# Side-chain changes in a minibinder against an Eikenella isochorismatase-like protein

The target was the isochorismatase-like domain-containing protein from Eikenella.

Target sequence: MKKTVLLVIDTQQALLDMGAYRGAEMLGAIGRMLLAARTHGREVIYVRHNEADSPFAPNSHGWQIAAAVAPQVGEKVVDKWYNSAFRGTDLLDYLRGNGVERLVVVGMMTEYCVEATVRAASDLGFEVILPEGANSTLDNGRWSAKELYEHHNFDIMRGRFAAMPSVDETVALLSD

Starting binder sequence: MFEEFEELIDDKEERKKFIEFENVYKDDDLSDDEKEILLKYFKDYLEQQGGSSSSKKLKEFLKK

Folding the sequences together gives this model.
């Protein structure tokens, strides 16, 4: 069995307040995976985005990780300032040092921090699991969040950079 | 069990936050054991936010 970490990307109040596509369903999916991971001894790592003079300013309302999926005491929280969770952080060294082989990646936003991290993890040799329905994004003024979600998950990431099982299949994987 | 837990939260803003938390999980088919674990998560969340006036009552409710 590959050593697996659940990596929760930027599930912060600012993005949820902006009206994330199917945000409640995404949070429920993440919550189910958190329950499975924690009760079966799989590590959970959070990534938290920071940006001064924005809704992601440290300690602002928008910067807070959503209560429904909040970190537990003792779980690692990686603060980042760029799109990829690996850039300028200790994440890679931590994962390598703990012999982690597989990442279950969830959170926001599909085409930015999630994709940047998924692509980087794939290039770095991790097996990446991107559960269907556990990431989301926003309308960008030209494309709907639905279109962005579907294109980036199904046309770009699935099969090239990540496997895309269902939430139920991922819960089973985390519970194994 | 969620309703009993909610009644132990004295602070109005904390109770509102719990209702939001509960709504995320309301459509899931969760066992009593899974619900208890989620309630422990919420109690721990409140403690991380600077402590809860209800913390002792919530801890005793979940200690069982």
């Amino acid at each position: 069995m590959k050593k697996t970490v659940l990596l929760v990307i930027d599930t912060q109040q600012a993005l949820l307040d902006m009206g994330a596509y199917r945000g409640a369903e995404m949070l429920g999916a993440i919550g189910r995976m958190l329950l499975a991971a924690r009760t079966h001894g799989r590590e959970v790592i959070y990534v938290r985005h920071n940006e001064a003079d924005s809704p992601f300013a440290p300690n602002s309302h928008g910067w807070q990780i959503a209560a429904a999926v909040a970190p537990q005491v003792g779980e690692k929280v990686v603060d980042k300032w760029y799109n990829s969770a690996f850039r300028g952080t200790d994440l890679l060294d931590y994962l390598r040092g703990n012999g982690v082989e597989r990442l279950v990646v969830v959170g926001m936003m599909t085409e930015y921090c999630v994709e940047a991290t998924v692509r980087a993890a794939s290039d770095l040799g991790f097996e990446v699991i991107l559960p269907e329905g556990a990431n989301s994004t926003l309308d960008n003024g030209r494309w709907s969040a639905k279109e962005l979600y579907e294109h980036h998950n199904f046309d770009i990431m699935r099969g090239r950079f990540a496997a895309m099982p269902s939430v139920d299949e991922t819960v089973a994987l985390l519970s194994d | 069990m969620f309703e009993e837990f909610e009644e132990l939260i004295d602070d109005k803003e904390e109770r509102k936050k719990f209702i939001e938390f509960e709504n995320v999980y309301k459509d899931d088919d969760l066992s009593d054991d899974e619900k208890e674990i989620l309630l422990k998560y919420f109690k721990d969340y409140l403690e991380q936010q600077g402590g809860s006036s209800s913390s002792k009552k919530l801890k005793e409710f979940l200690k069982k």

All structures and outcomes here were computed, and none was checked by experiment.

## The target loop from Ala67 to Val73

The first mutant carried K17I, which was predicted to undermine the interaction severely. Lys17, in the binder's second helix, had rested against target Ala67, and with isoleucine there the binder could not be placed reliably. That small contact did not explain so large a drop.

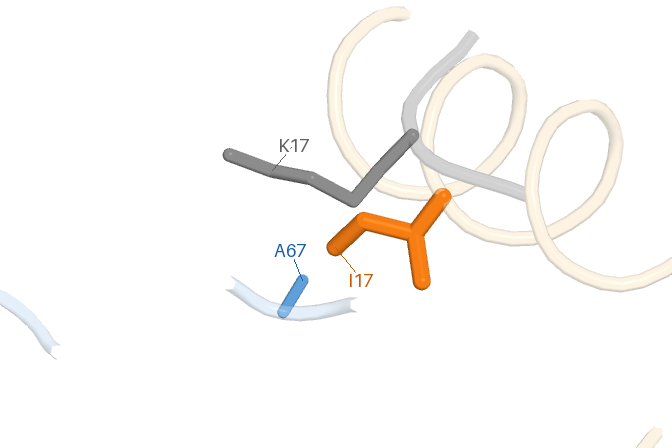
K17I near target Ala67, overlaid on the earlier pose, with the old side chain gray, the new one orange and the target blue. In every panel, a dashed line is a polar contact in that particular model; the description keeps to bonds found in a majority of the models.

The binder with Y45S was a far weaker predicted hit than the current lead, still the starting design. Tyr45, in its third helix, had covered target Ala67 and Ala70, and the mutant had no dependable binding mode. Serine was probably too small and polar to replace a ring lying over alanine methyl groups.

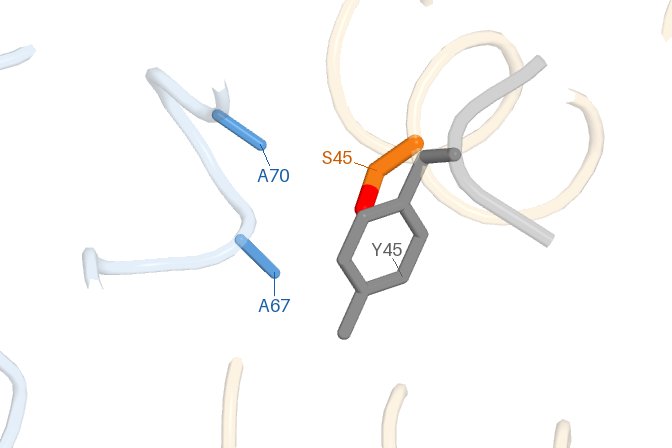
Y45S beside target Ala67 and Ala70.

With D44N, Y45R and Q48Y, the modelled binder held the target much less firmly. Besides replacing the Tyr45 ring, these changes removed binder Asp44, which grazed target Gln72, and binder Gln48, which hydrogen-bonded to the backbone of target Pro71 and leaned on Val73. No convincing complex emerged, and no change could be blamed alone.

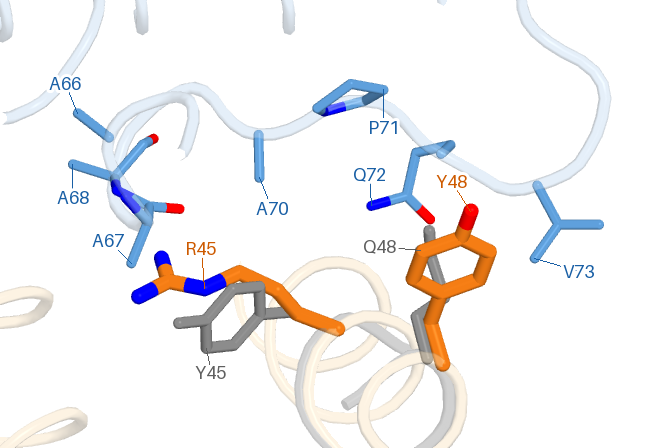
Q48Y and Y45R on the earlier pose, with target Ala67, Ala70, Pro71, Gln72 and Val73.

## Target Leu35 and its surroundings

There was reason to expect that I37S would make binding far weaker. Ile37, in the binder's third helix, had met Leu35 on a target helix, and the serine mutant's position was uncertain. A short hydroxyl side chain would likely leave that leucine poorly covered.

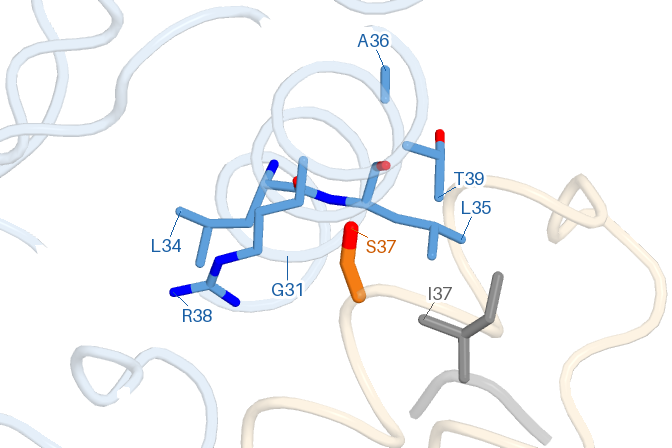
I37S on the earlier pose, near target Leu34, Leu35, Arg38 and Thr39.

On the next prediction, F21E, D28S and Y41W together would make binding much weaker. Binder Phe21 had touched target Ala68, binder Asp28 had met target Arg32, and binder Tyr41 had lain against target Arg38 and Gln72, with a backbone hydrogen bond to the latter. The mutant found no trustworthy placement. A charge beside alanine or an oversized ring could have been responsible.

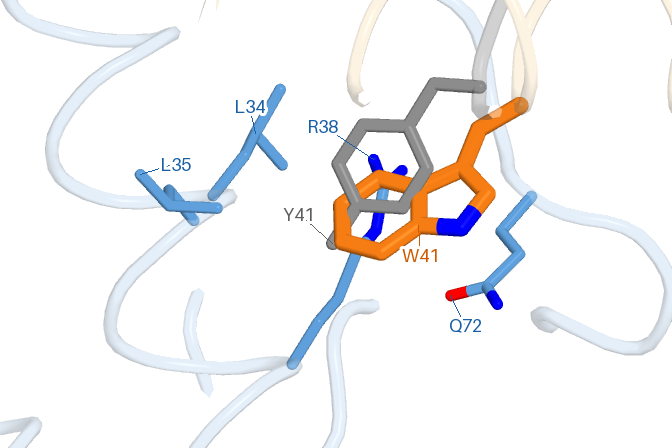
Y41W among target Leu34, Leu35, Arg38 and Gln72.

Owing to I37K, the computed interaction was badly undermined. Binder Ile37 again gave up its packing against target Leu35, and no clear arrangement replaced it. Since long lysine and short serine both failed, the position seemed to need nonpolar character and not merely reach.

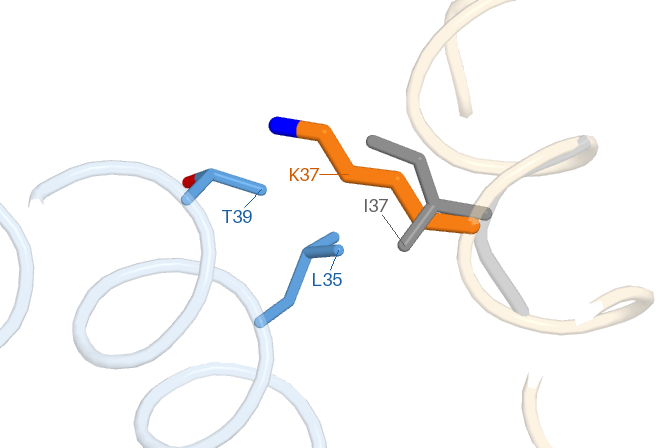
I37K on the earlier pose, beside target Leu35 and Thr39.

The binder with D28L, I37M and K43L was a far stronger predicted hit than the current lead. In the binder's loop, Leu28 settled against target Gly28, whereas aspartate had met target Arg32. Binder Met37 kept the contact with target Leu35, and binder position 43 made no lasting contact before or after. Binder Tyr25 and Phe42 also gained packing on target Ala68 and Ala67, respectively.

Glycine leaves a helix surface open, which leucine may have covered, and flexible methionine may have fitted well around target Leu35. No change was tested alone, so the credit belonged to the set. This mutant became the current lead, carrying all three forward.

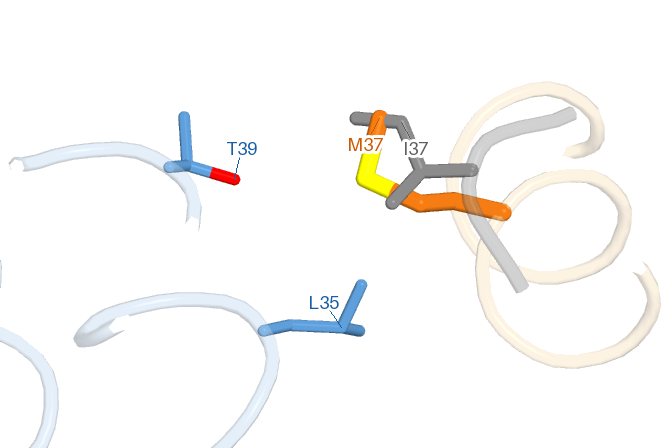
I37M beside target Leu35 and Thr39.

## Between target Arg38 and Gln72

With Y41L, the binder was predicted to hold the target far less firmly. In the current lead, Tyr41 spanned target Leu35, Arg38 and Gln72 and made a backbone hydrogen bond to Gln72. Leucine kept only the packing on Gln72. Binder Glu34 also lost target Leu35, and binder Phe42 lost target Ala67. Leucine apparently lacked the reach to bridge the target's helix and loop.

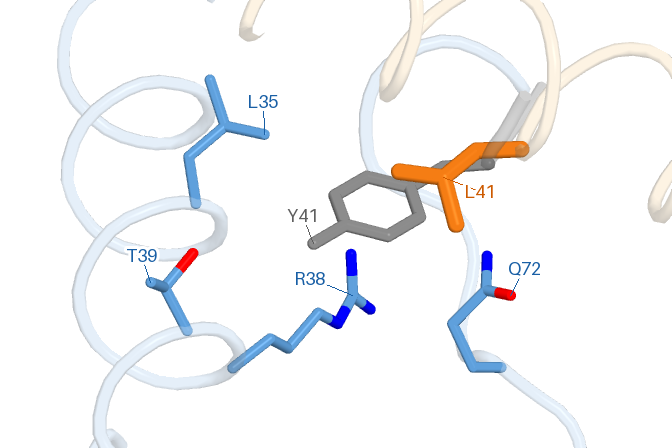
Y41L with target Leu35, Arg38, Thr39 and Gln72.

There were grounds to expect much weaker binding from L38V, Y41W and Q48L. Binder Leu38 had only brushed target Gly31, while binder Tyr41 formed the bridge and binder Gln48 touched target Val73. The mutant could not be positioned with confidence. Both mutants containing Y41W had now fared badly, suggesting that a larger ring did not fit, although other changes accompanied it each time.

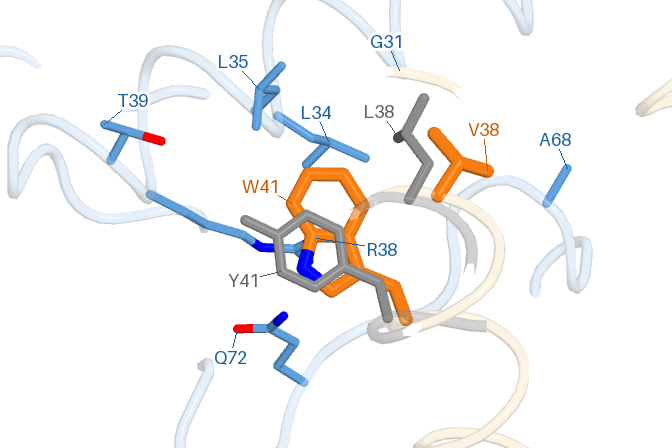
Y41W and L38V near target Gly31, Leu35, Arg38 and Gln72.

## The edge beside target Ala67

On this prediction, K17I made in the current lead would strengthen binding. Binder Ile17 only skimmed target Ala67, where lysine had packed against it. Elsewhere, binder Asp44 gained a hydrogen bond to the backbone of target Val73, while binder Tyr41 lost its backbone bond to target Gln72 and binder Phe42 left target Ala67.

These mixed shifts did not clearly explain the gain, but the mutant became the current lead and Ile17 was kept. The same change had been very damaging in the starting design, a reminder that an outcome can depend on the surrounding sequence.

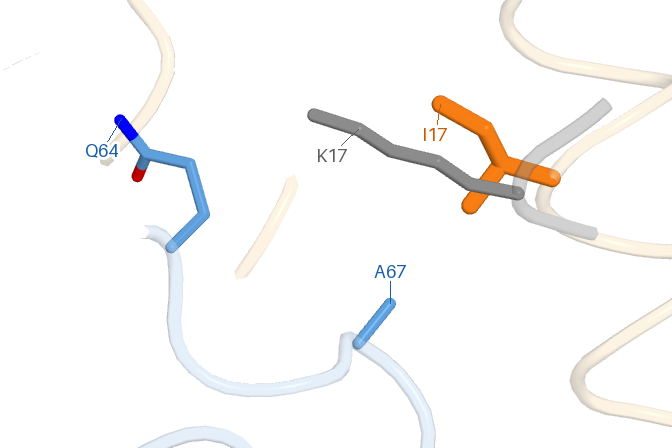
K17I beside target Gln64 and Ala67.

## The target helix from Gly28 to Arg38

Because of E34W, the predicted interaction was greatly weakened. Glu34, in the binder's third helix, had lain against target Leu35, and the mutant yielded no credible complex. Tryptophan might seem a natural partner for leucine, but its bulk may have crowded the site, or the lost charge may have mattered.

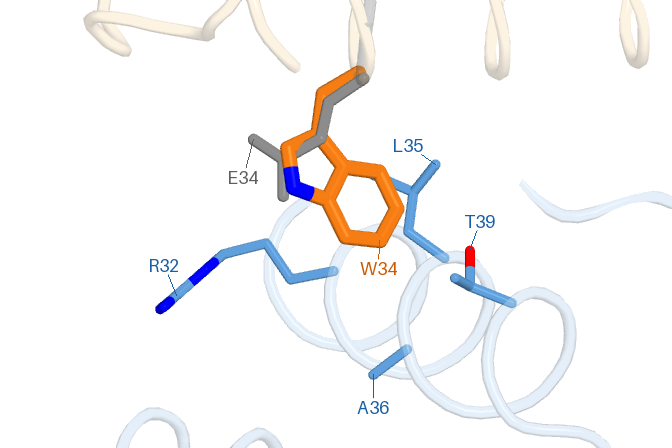
E34W on the earlier pose, near target Arg32, Leu35, Ala36 and Thr39.

The binder with L28I was a predicted hit comparable to the current lead. Leu28 by now touched both Gly28 and Arg32 of the target, and isoleucine did likewise. This loop position seemed indifferent to how its nonpolar side chain branched, and leucine stayed.

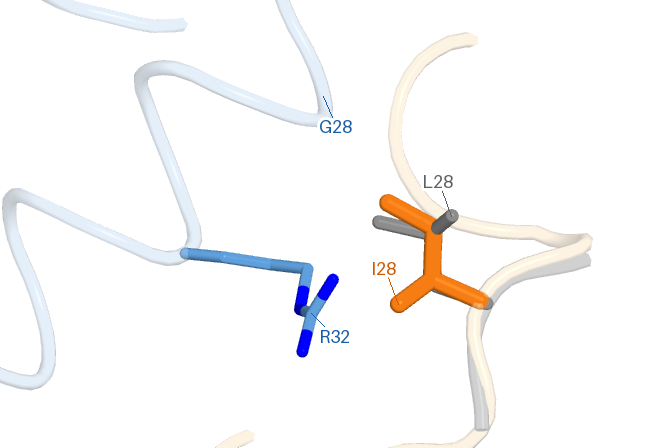
L28I against target Gly28 and Arg32.

With F21I, Y41G and Y45F, the binder gripped the target much less firmly in the model. Binder Ile21 retained the contacts with target Ala67 and Ala68, and binder Phe45 stayed on Ala67. Binder Gly41, however, scarcely reached target Gln72 and gave up Leu35 and Arg38, while binder Gln48 slipped off target Val73.

New packing by binder Leu30, Met37 and Asp44, on target Leu35, Arg38 and Val73 respectively, did not compensate. Losing the Tyr41 ring was the likeliest cause, in keeping with Y41L, though this mutant did not isolate it.

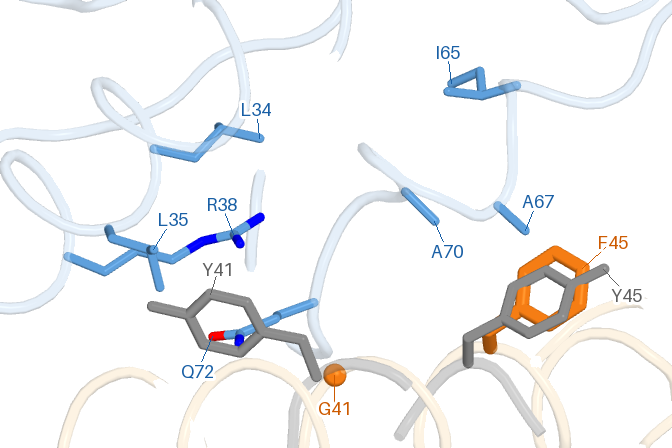
Y41G and Y45F with target Leu35, Arg38, Ala67, Ala70 and Gln72.

## Backbone and side chains of the target loop

There was reason to expect far weaker binding with Y25F, E34W and D44T. Binder Tyr25 had packed against target Gly31 and Ala68 and hydrogen-bonded to the Ala68 backbone, a bond that phenylalanine's side chain cannot make. Binder Asp44 had bonded to the backbone of target Val73, and binder Glu34 had touched target Leu35. The mutant had no reliable placement, but neither had E34W alone, so it revealed little about the other changes.

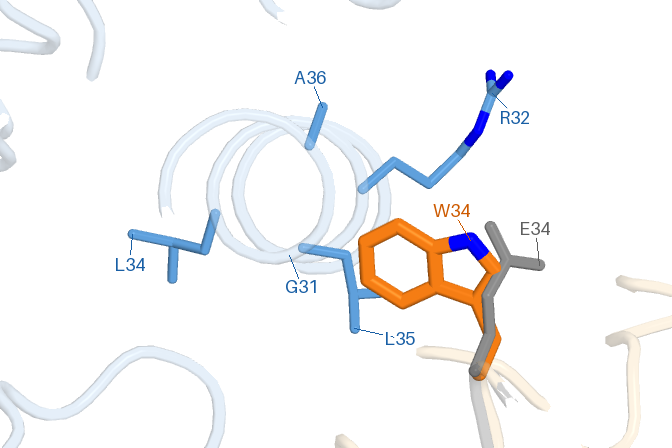
E34W on the earlier pose, with target Gly31, Arg32, Leu34 and Leu35.

As predicted here, L30F, L38H and Y45I would make binding much weaker. Binder Leu38 had packed against target Leu35, with binder Leu30 just within reach of it, and binder Tyr45 had covered target Ala67. How the mutant would sit was unresolved. Polar histidine beside leucine and the loss of a flat ring were both plausible causes, as was the added bulk of phenylalanine.

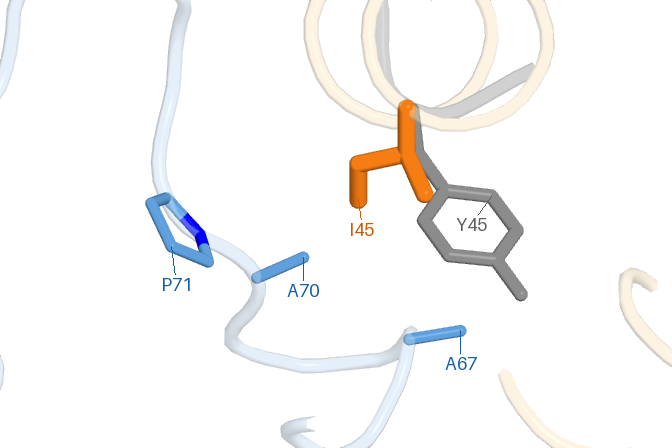
Y45I on the earlier pose, near target Ala67, Ala70 and Pro71.

Under Y45F alone, the computed interaction was essentially undisturbed. Binder Phe45 kept the contact with target Ala67 and also reached Ala70. Set beside Y45S, this suggested that the ring mattered and the hydroxyl was dispensable. The current lead kept its tyrosine.

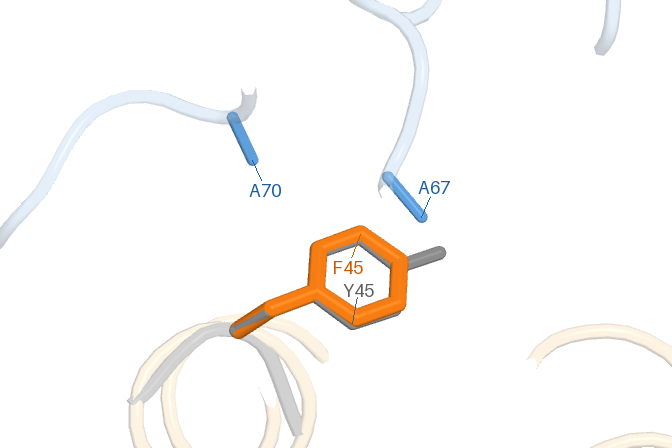
Y45F against target Ala67 and Ala70.

The binder with L28E, D33K and Q48R was a far weaker predicted hit than the current lead. Binder Leu28 had covered target Gly28 and Arg32, binder Gln48 had bonded to the backbone of target Pro71 and touched Val73, and binder Asp33 had no persistent contact. No well-defined complex resulted. Charged side chains may have suited the contact positions poorly, but the effects could not be separated.

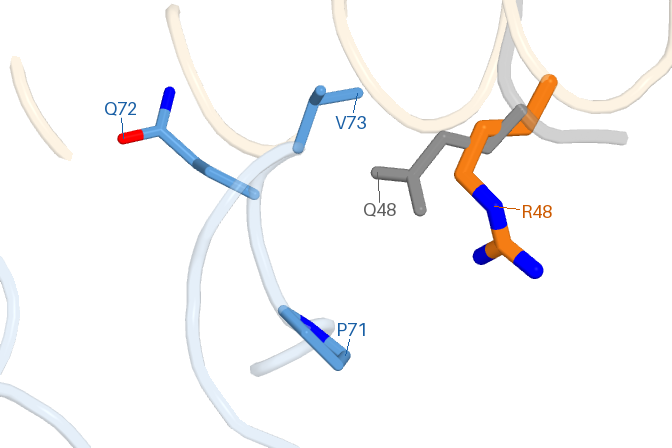
Q48R on the earlier pose, beside target Pro71, Gln72 and Val73.

## The whole interface

The best design carried K17I, D28L, I37M and K43L, and its predicted binding was far stronger than that of the start, with a confidently modelled interface.

Final binder sequence: MFEEFEELIDDKEERKIFIEFENVYKDLDLSDDEKEMLLKYFLDYLEQQGGSSSSKKLKEFLKK

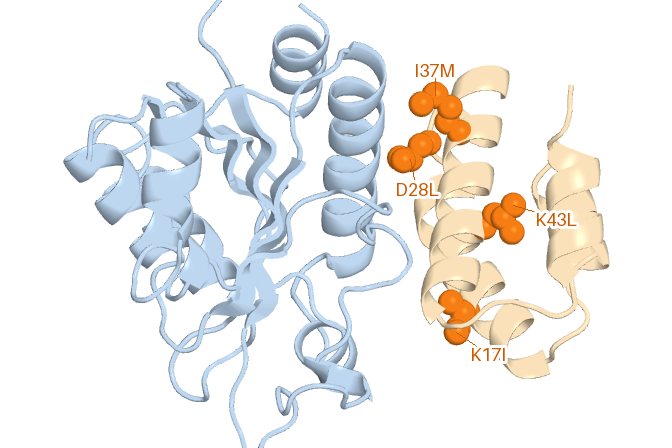
The final complex, with the target pale blue, the binder pale orange and the side chains that differ from the start as orange spheres.

The predictions favored a binder that covered both the target helix around Leu35 and the target loop from Ala67 to Val73, with binder Tyr41 bridging them. On the helix side, they favored leucine or isoleucine at binder position 28 over target Gly28, and nonpolar binder Met37 and Leu38, alongside Glu34, around target Leu35.

Binder Phe21, Val24, Tyr25 and a tyrosine or phenylalanine at position 45 covered the target loop's alanines. Binder Tyr25, Asp44 and Gln48 supplied hydrogen bonds to that loop's backbone, although their individual worth was untested. Isoleucine at binder position 17 helped only once D28L, I37M and K43L were present.

The clearest things to avoid in the binder were serine or lysine at position 37, leucine in place of the ring at 41, serine at 45 and tryptophan at 34.